User: The target is the FAD assembly factor SdhE from Gammaproteobacteria. Its largely helical site mixes glutamates and lysines with exposed hydrophobic side chains, so a binder must cover nonpolar surface without burying charges unpaired. How does a nanobody manage that?

Target sequence: MTSISKIRWQCRRGMRELDELLSSYLENKYQETSDKEKIAFNELLELSDPELVKLLLTPYQSDVPLINEMVGKIKKTKL

Starting nanobody: EVQLQASGGGLVQAGGSLRLSCAASRSISRFLAMGWYRQAPGKQRELVASILRGGVTDYPDSVKGRFAISRDNAENTVYLQMNSLKPEDTAVYYCNTHVSIFTNFWGQGTQVTVSS

Advisor: We can compare each design with the baseline, meaning the best design so far. Every gain, loss and unchanged result here, like every structure, is computed rather than measured.

User: What does V56L/S100N do in the nanobody?

Advisor: The predicted effect is positive, and this design becomes the baseline. In CDR2, leucine keeps valine's packing against target K36, I39 and L66 and also reaches A40, although binder T57 loses its backbone hydrogen bond to K36. Position 100 in CDR3 only grazes target E51 either way. Fuller hydrophobic packing is a plausible cause, but the substitutions are not separated.

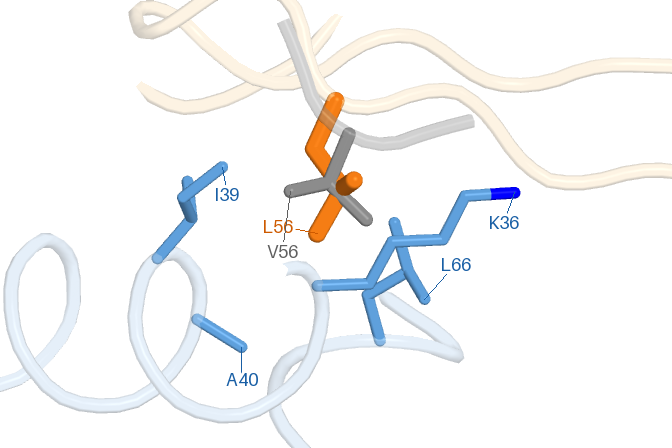
V56L near target K36, I39, A40 and L66, with the old side chain gray, the new one orange and target residues blue. The close-ups each come from a single predicted structure, whose polar contacts are dashed; only those that persist from model to model count as bonds in the text.

User: And G54K/I101K?

Advisor: Predicted binding is far weaker, so the baseline stays. Binder I101 packs against target E51, K54 and L55, with backbone hydrogen bonds to E51 and Y60, while G54 in CDR2 skims target E43. The variant cannot be placed reliably. Despite the nearby glutamates, long charged side chains may be hard to accommodate.

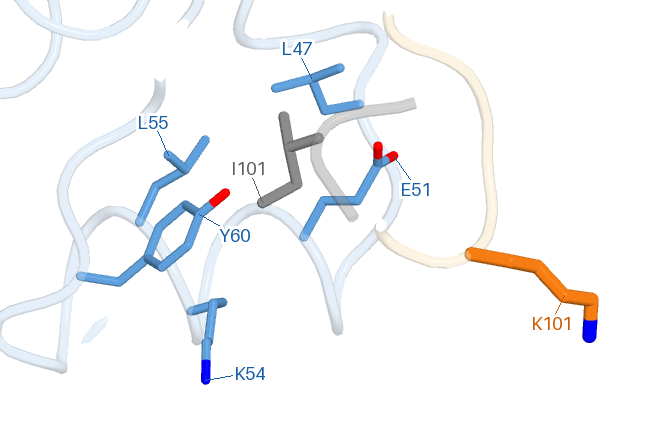
I101K laid onto the earlier design's pose, near target L47, E51, K54, L55 and Y60.

User: What about R53H/I101N?

Advisor: It ranks far worse and has no dependable pose. In CDR2, it replaces the arginine that forms a salt bridge with target E43 by a shorter, mostly neutral residue. It also makes the side chain facing target L55 polar. Either change could be responsible.

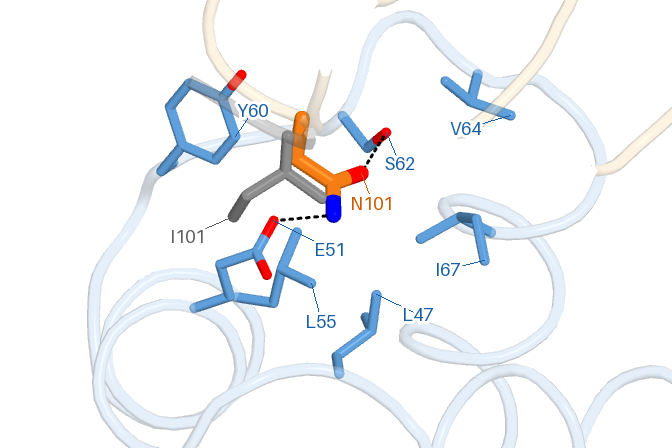
I101N with target residues including L47, E51, L55 and Y60.

User: How does L32W/D58I fare?

Advisor: The pair is predicted to be very harmful. In the baseline, L32 in CDR1 rests on target L47, and D58 in CDR2 on target L66. Tryptophan may be too bulky there, but the variant's placement is too uncertain to show a clash.

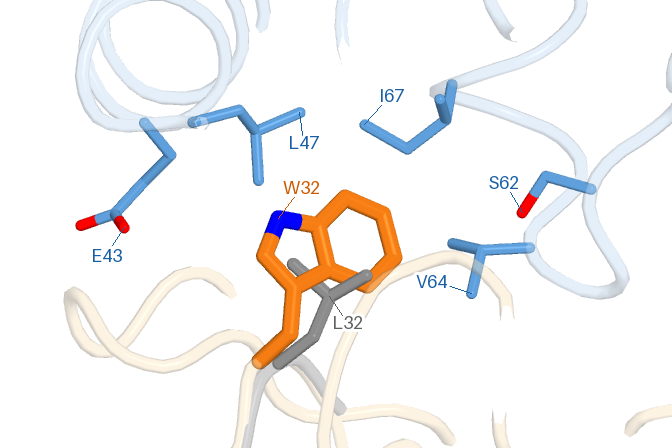
L32W near target E43, L47, S62, V64 and I67.

User: What happens with R30S/D58Y?

Advisor: This design is predicted to bind more tightly, and both substitutions enter the baseline. Where aspartate touches target L66, tyrosine covers both P65 and L66, and an aromatic ring plausibly suits that nonpolar surface better than a carboxylate. Position 30 in CDR1 makes no lasting contact before or after, though it could contribute indirectly. Elsewhere, binder F102 gains target P50, and binder L56 loses target L66.

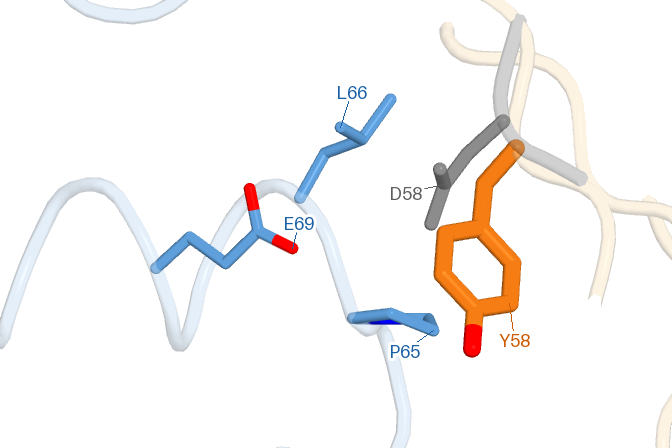
D58Y beside target P65, L66 and E69.

User: And G54A/L56I?

Advisor: Predicted binding is stronger, making this the new baseline. Alanine keeps the backbone hydrogen bond to target E43 and adds packing against it. Isoleucine holds target K36, I39 and A40 while recovering L66. Binder S50 now meets target P65, and binder T57 regains its backbone bond to target K36. Together, an added methyl group and a shifted branch seem to seat CDR2 more snugly.

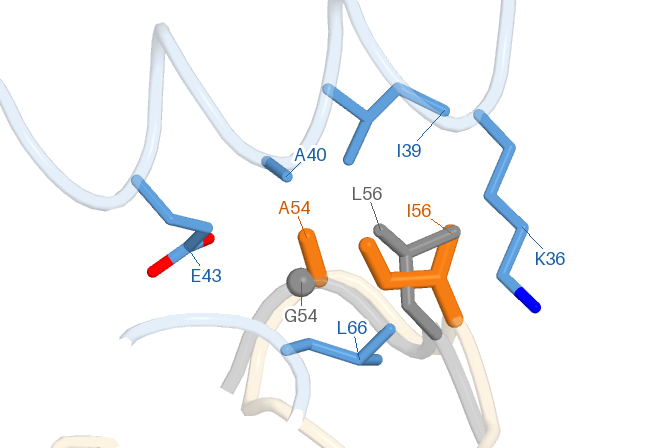
G54A/L56I with target K36, I39, A40, E43 and L66.

User: What does R53Y/T57Q do?

Advisor: Its predicted effect is strongly negative. Tyrosine lies against target E43 but cannot replace arginine's salt bridge, whereas glutamine preserves the backbone bond to target K36. Binder L32 also loses target L47 and I67, and binder S50 loses target P65. The missing charge pair is the likelier cause.

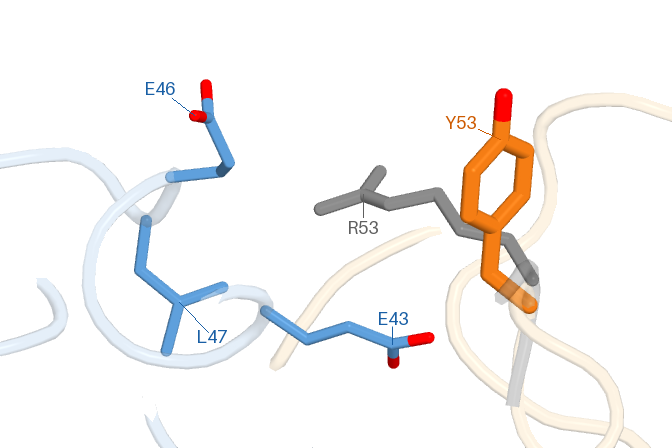
R53Y near target E43, E46 and L47.

User: How about A54G/I56V?

Advisor: It ranks worse, so alanine and isoleucine stay. Glycine retains the backbone bond to target E43 but not the packing, and valine falls short of target A40. Binder L52 shifts from target E43 to A40, which apparently does not make up for trimming both side chains.

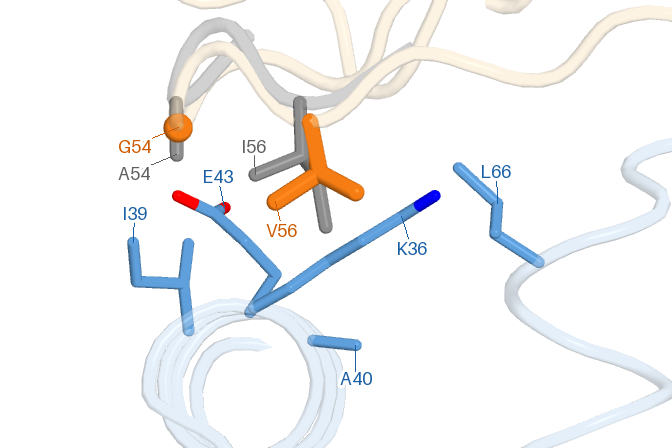
A54G/I56V with target K36, I39, A40, E43 and L66.

User: And L32W/Y58V?

Advisor: This design is predicted to bind far more weakly, and no reliable pose emerges. It replaces the leucine on target L47 and I67 and the ring on target P65 and L66. Both designs containing W32 behave this way, which suggests crowding, but both also alter position 58.

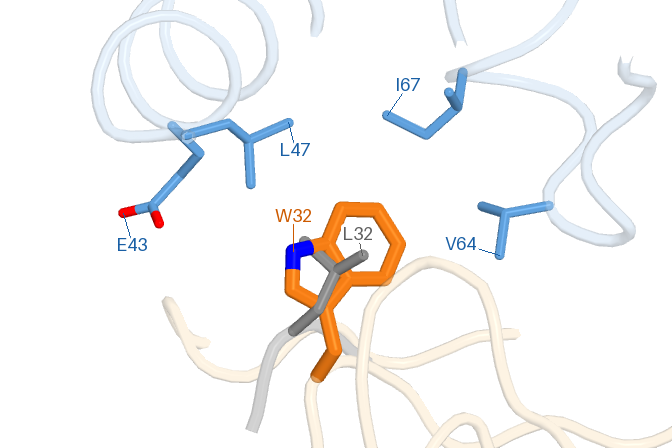
L32W beside target E43, L47, V64 and I67.

User: What comes of A54S/I56L?

Advisor: The pair is predicted to be harmless, ranking about the same, and the baseline stands. Serine keeps the backbone bond to target E43 and exchanges alanine's packing for another hydrogen bond. Leucine loses target L66, and binder S50 loses target P65. The polar gain may offset the lost packing.

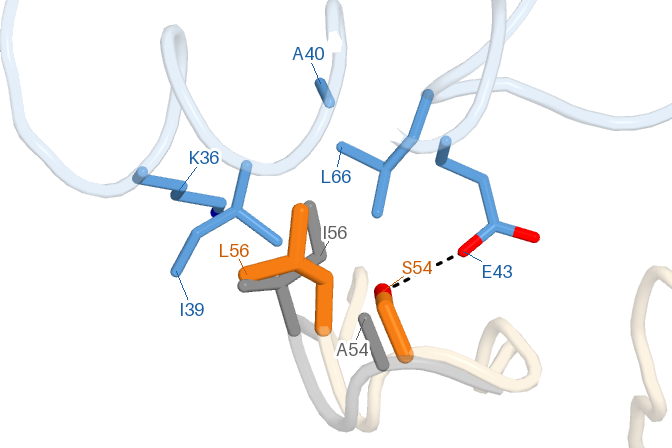
A54S/I56L with target K36, I39, A40, E43 and L66.

User: What about H98M/F102K in CDR3?

Advisor: Predicted binding is much weaker. Methionine touches target V64 as histidine does. Phenylalanine, however, spans target P50, E51 and K54, while its replacement reaches only K54, putting two positive charges together. Lost aromatic packing and repulsion could explain the drop, though H98M may share the cost.

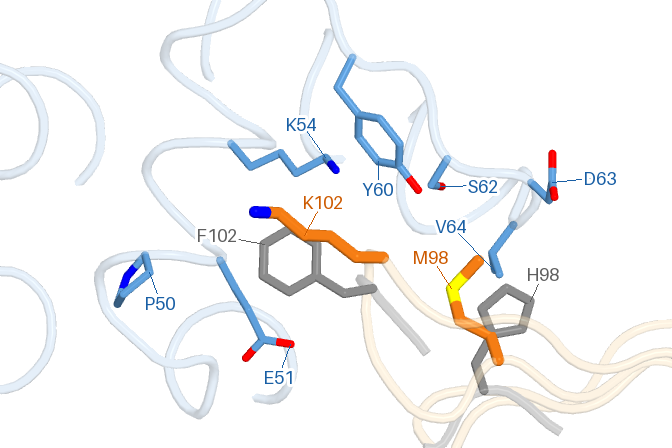
H98M/F102K with target residues including P50, E51, K54 and V64.

User: How does R53Y/A54V compare?

Advisor: It ranks far worse. Tyrosine makes a backbone hydrogen bond to target E43 in place of the salt bridge. Valine packs against target I39 and E43 but lacks alanine's backbone bond, and binder L32 leaves target L47. Extra nonpolar contact seems a poor exchange for the charge pair.

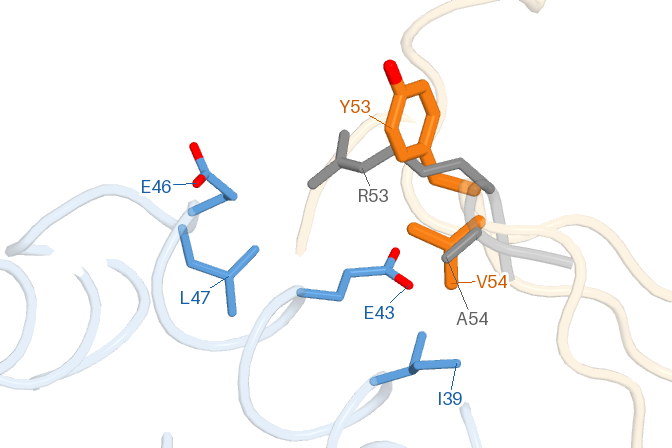
R53Y/A54V near target I39, E43, E46 and L47.

User: And L32Y/I56V?

Advisor: The predicted effect is strongly negative. Tyrosine still touches target L47 and I67, while valine gives up target A40 and binder S50 loses target P65. These modest contact changes do not explain so large a drop.

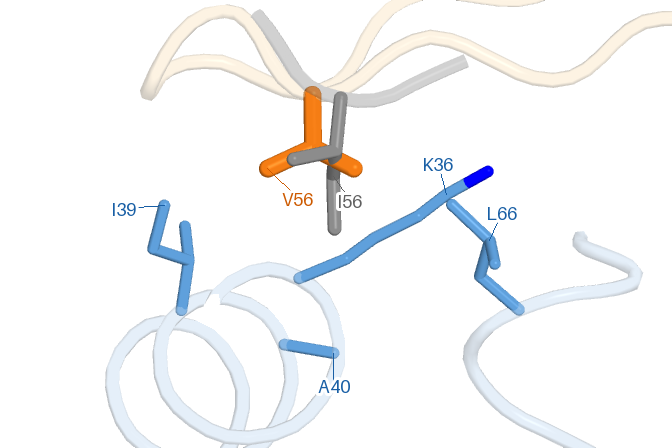
I56V beside target K36, I39, A40 and L66.

User: What does R53Y/I101L do?

Advisor: It is predicted to be very harmful. The salt bridge to target E43 again gives way to a backbone bond. Leucine keeps isoleucine's packing on target E51, L55 and Y60 but loses the backbone bond to Y60, and neighbouring binder F102 loses target P50. Branching may matter at 101, but R53Y could account for the result alone.

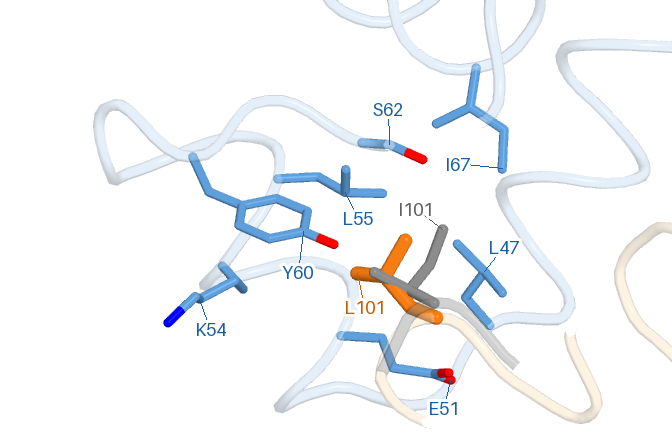
I101L with target residues including E51, K54, L55 and Y60.

User: How about A33M/L52K?

Advisor: The design ranks far worse, with no trustworthy placement. In the baseline, A33 in CDR1 meets target V64, and L52 in CDR2 meets target E43 and L66. Methionine may overfill a small space, or lysine may bring a charge against nonpolar surface.

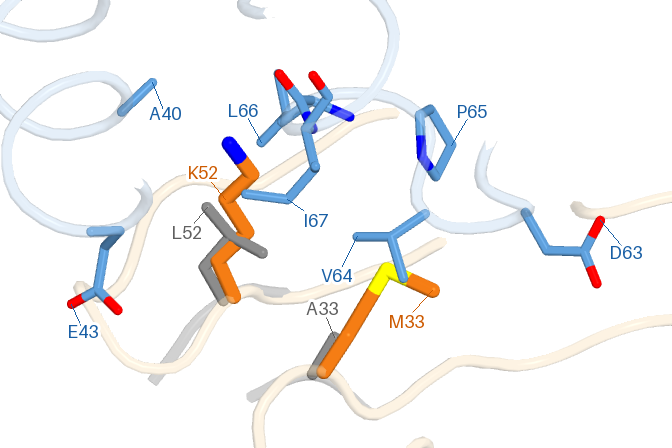
A33M/L52K laid onto the earlier design's pose, near target residues including E43, V64, L66 and I67.

User: What happens with A54Y/H98I?

Advisor: It is predicted to bind far more weakly. Tyrosine keeps target E43, extends to I39, N42 and E46, and hydrogen bonds to E46. Isoleucine adds target D63 to V64. Binder L52 gains target V64 and I67, while binder L32 loses I67 and S50 loses target P65. The contacts leave the outcome unexplained, and touching more residues need not mean a better fit.

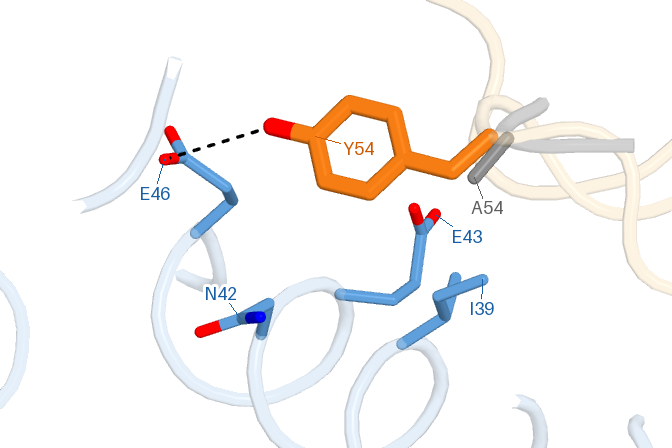
A54Y near target I39, N42, E43 and E46.

User: And T57S/Y58F?

Advisor: Predicted binding is about unchanged, so the baseline is kept. Serine preserves the backbone bond to target K36, and phenylalanine covers target P65 and L66 while reaching E69. Target E43 loses its contacts with binder A54 but meets binder L32. This suggests that the ring at 58 matters more than its hydroxyl.

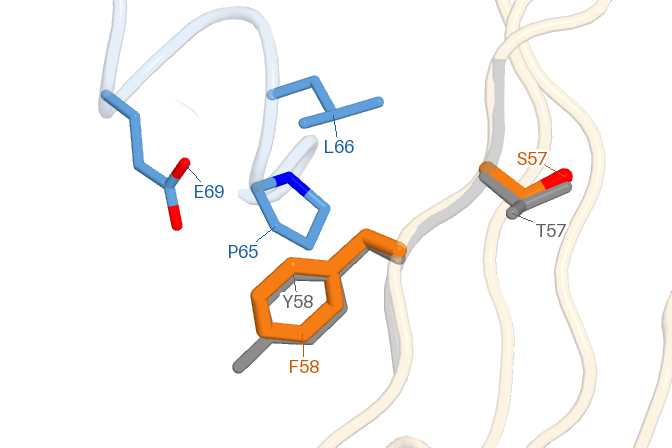
T57S/Y58F with target P65, L66 and E69.

User: What about L32G/I101V?

Advisor: The pair is predicted to be very harmful. Glycine gives up the packing on target L47 and I67 and merely brushes E43. Valine touches target E51, K54 and L55 but loses both packing and the backbone bond to Y60. Binder R53 also exchanges its salt bridge with target E43 for a backbone bond, so shrinking these residues may unsettle the wider interface.

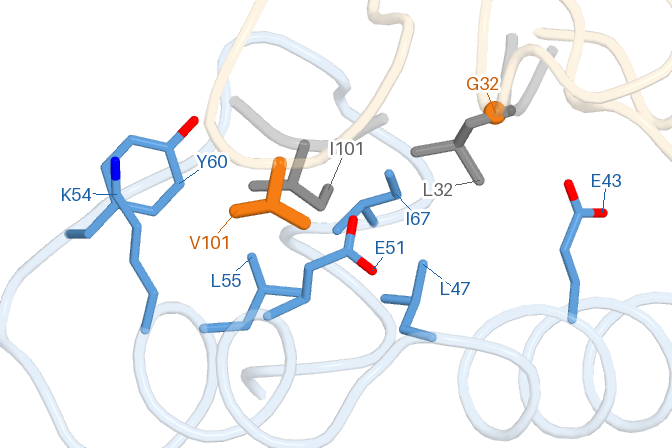
L32G/I101V with target residues including L47, E51, L55, Y60 and I67.

User: How does T57E/I101F fare?

Advisor: It ranks far worse. Glutamate loses the backbone bond to target K36, which binder G55 picks up, and hardly reaches target L66. Phenylalanine settles against target L44, L47, L55 and I67, without the backbone bonds to E51 and Y60. The ring finds hydrophobic partners but may displace the loop, and T57E could add its own cost.

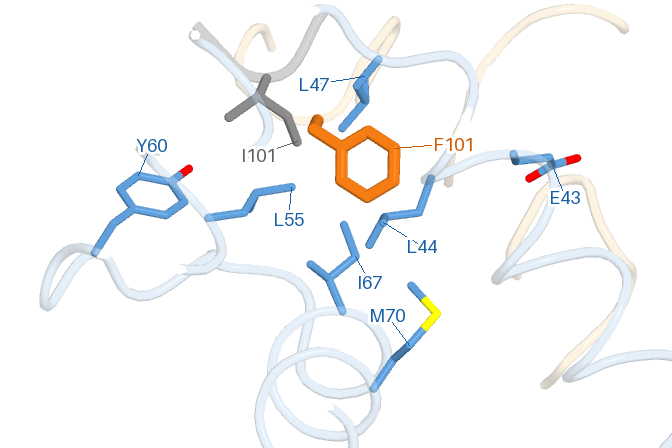
I101F with target residues including L44, L47, L55, Y60 and I67.

User: Which design is best overall?

Advisor: The baseline reached with G54A/L56I, which carries R30S/G54A/V56I/D58Y/S100N relative to the start. It ranks far better than the starting nanobody, and its interface is predicted with confidence.

Final sequence: EVQLQASGGGLVQAGGSLRLSCAASRSISSFLAMGWYRQAPGKQRELVASILRAGITYYPDSVKGRFAISRDNAENTVYLQMNSLKPEDTAVYYCNTHVNIFTNFWGQGTQVTVSS

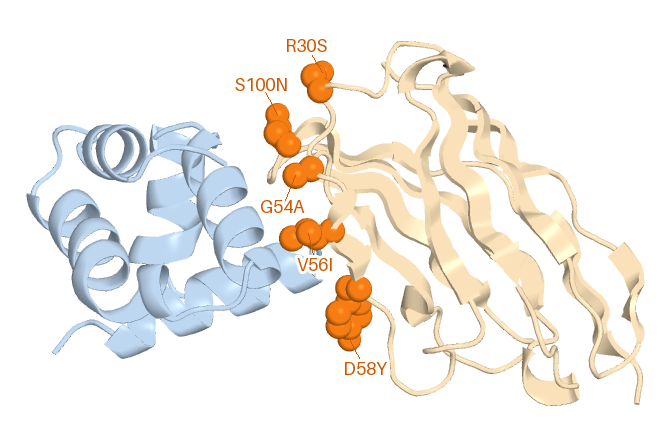
The whole final complex, with the target pale blue, the binder pale orange and side chains that differ from the start as orange spheres.

User: What does this target want from a binder?

Advisor: The predictions favor a closely fitted CDR2, though paired substitutions make each position's role an inference. They favor arginine at 53 to pair with target E43, and a small residue such as alanine or serine at 54. Isoleucine or leucine at 56 covers target K36, I39 and A40, threonine or serine at 57 keeps the backbone bond to K36, and an aromatic ring at 58 lies on target P65 and L66.

Elsewhere, they favor keeping L32 against target L47 and I67, I101 against target L55 with its backbone bonded to E51 and Y60, and F102 across target P50, E51 and K54. Binder A33 and H98 on target V64, L52 on target E43 and L66, and S50 and framework L47 on target P65 complete the interface.

The changes to avoid, going by these predictions, are removing the charge at 53, enlarging 33 or 54 much, resizing 32, replacing isoleucine at 101, and putting lysine at the hydrophobic contacts. Added packing looks most promising when it leaves the salt bridge and the CDR3 backbone hydrogen bonds intact.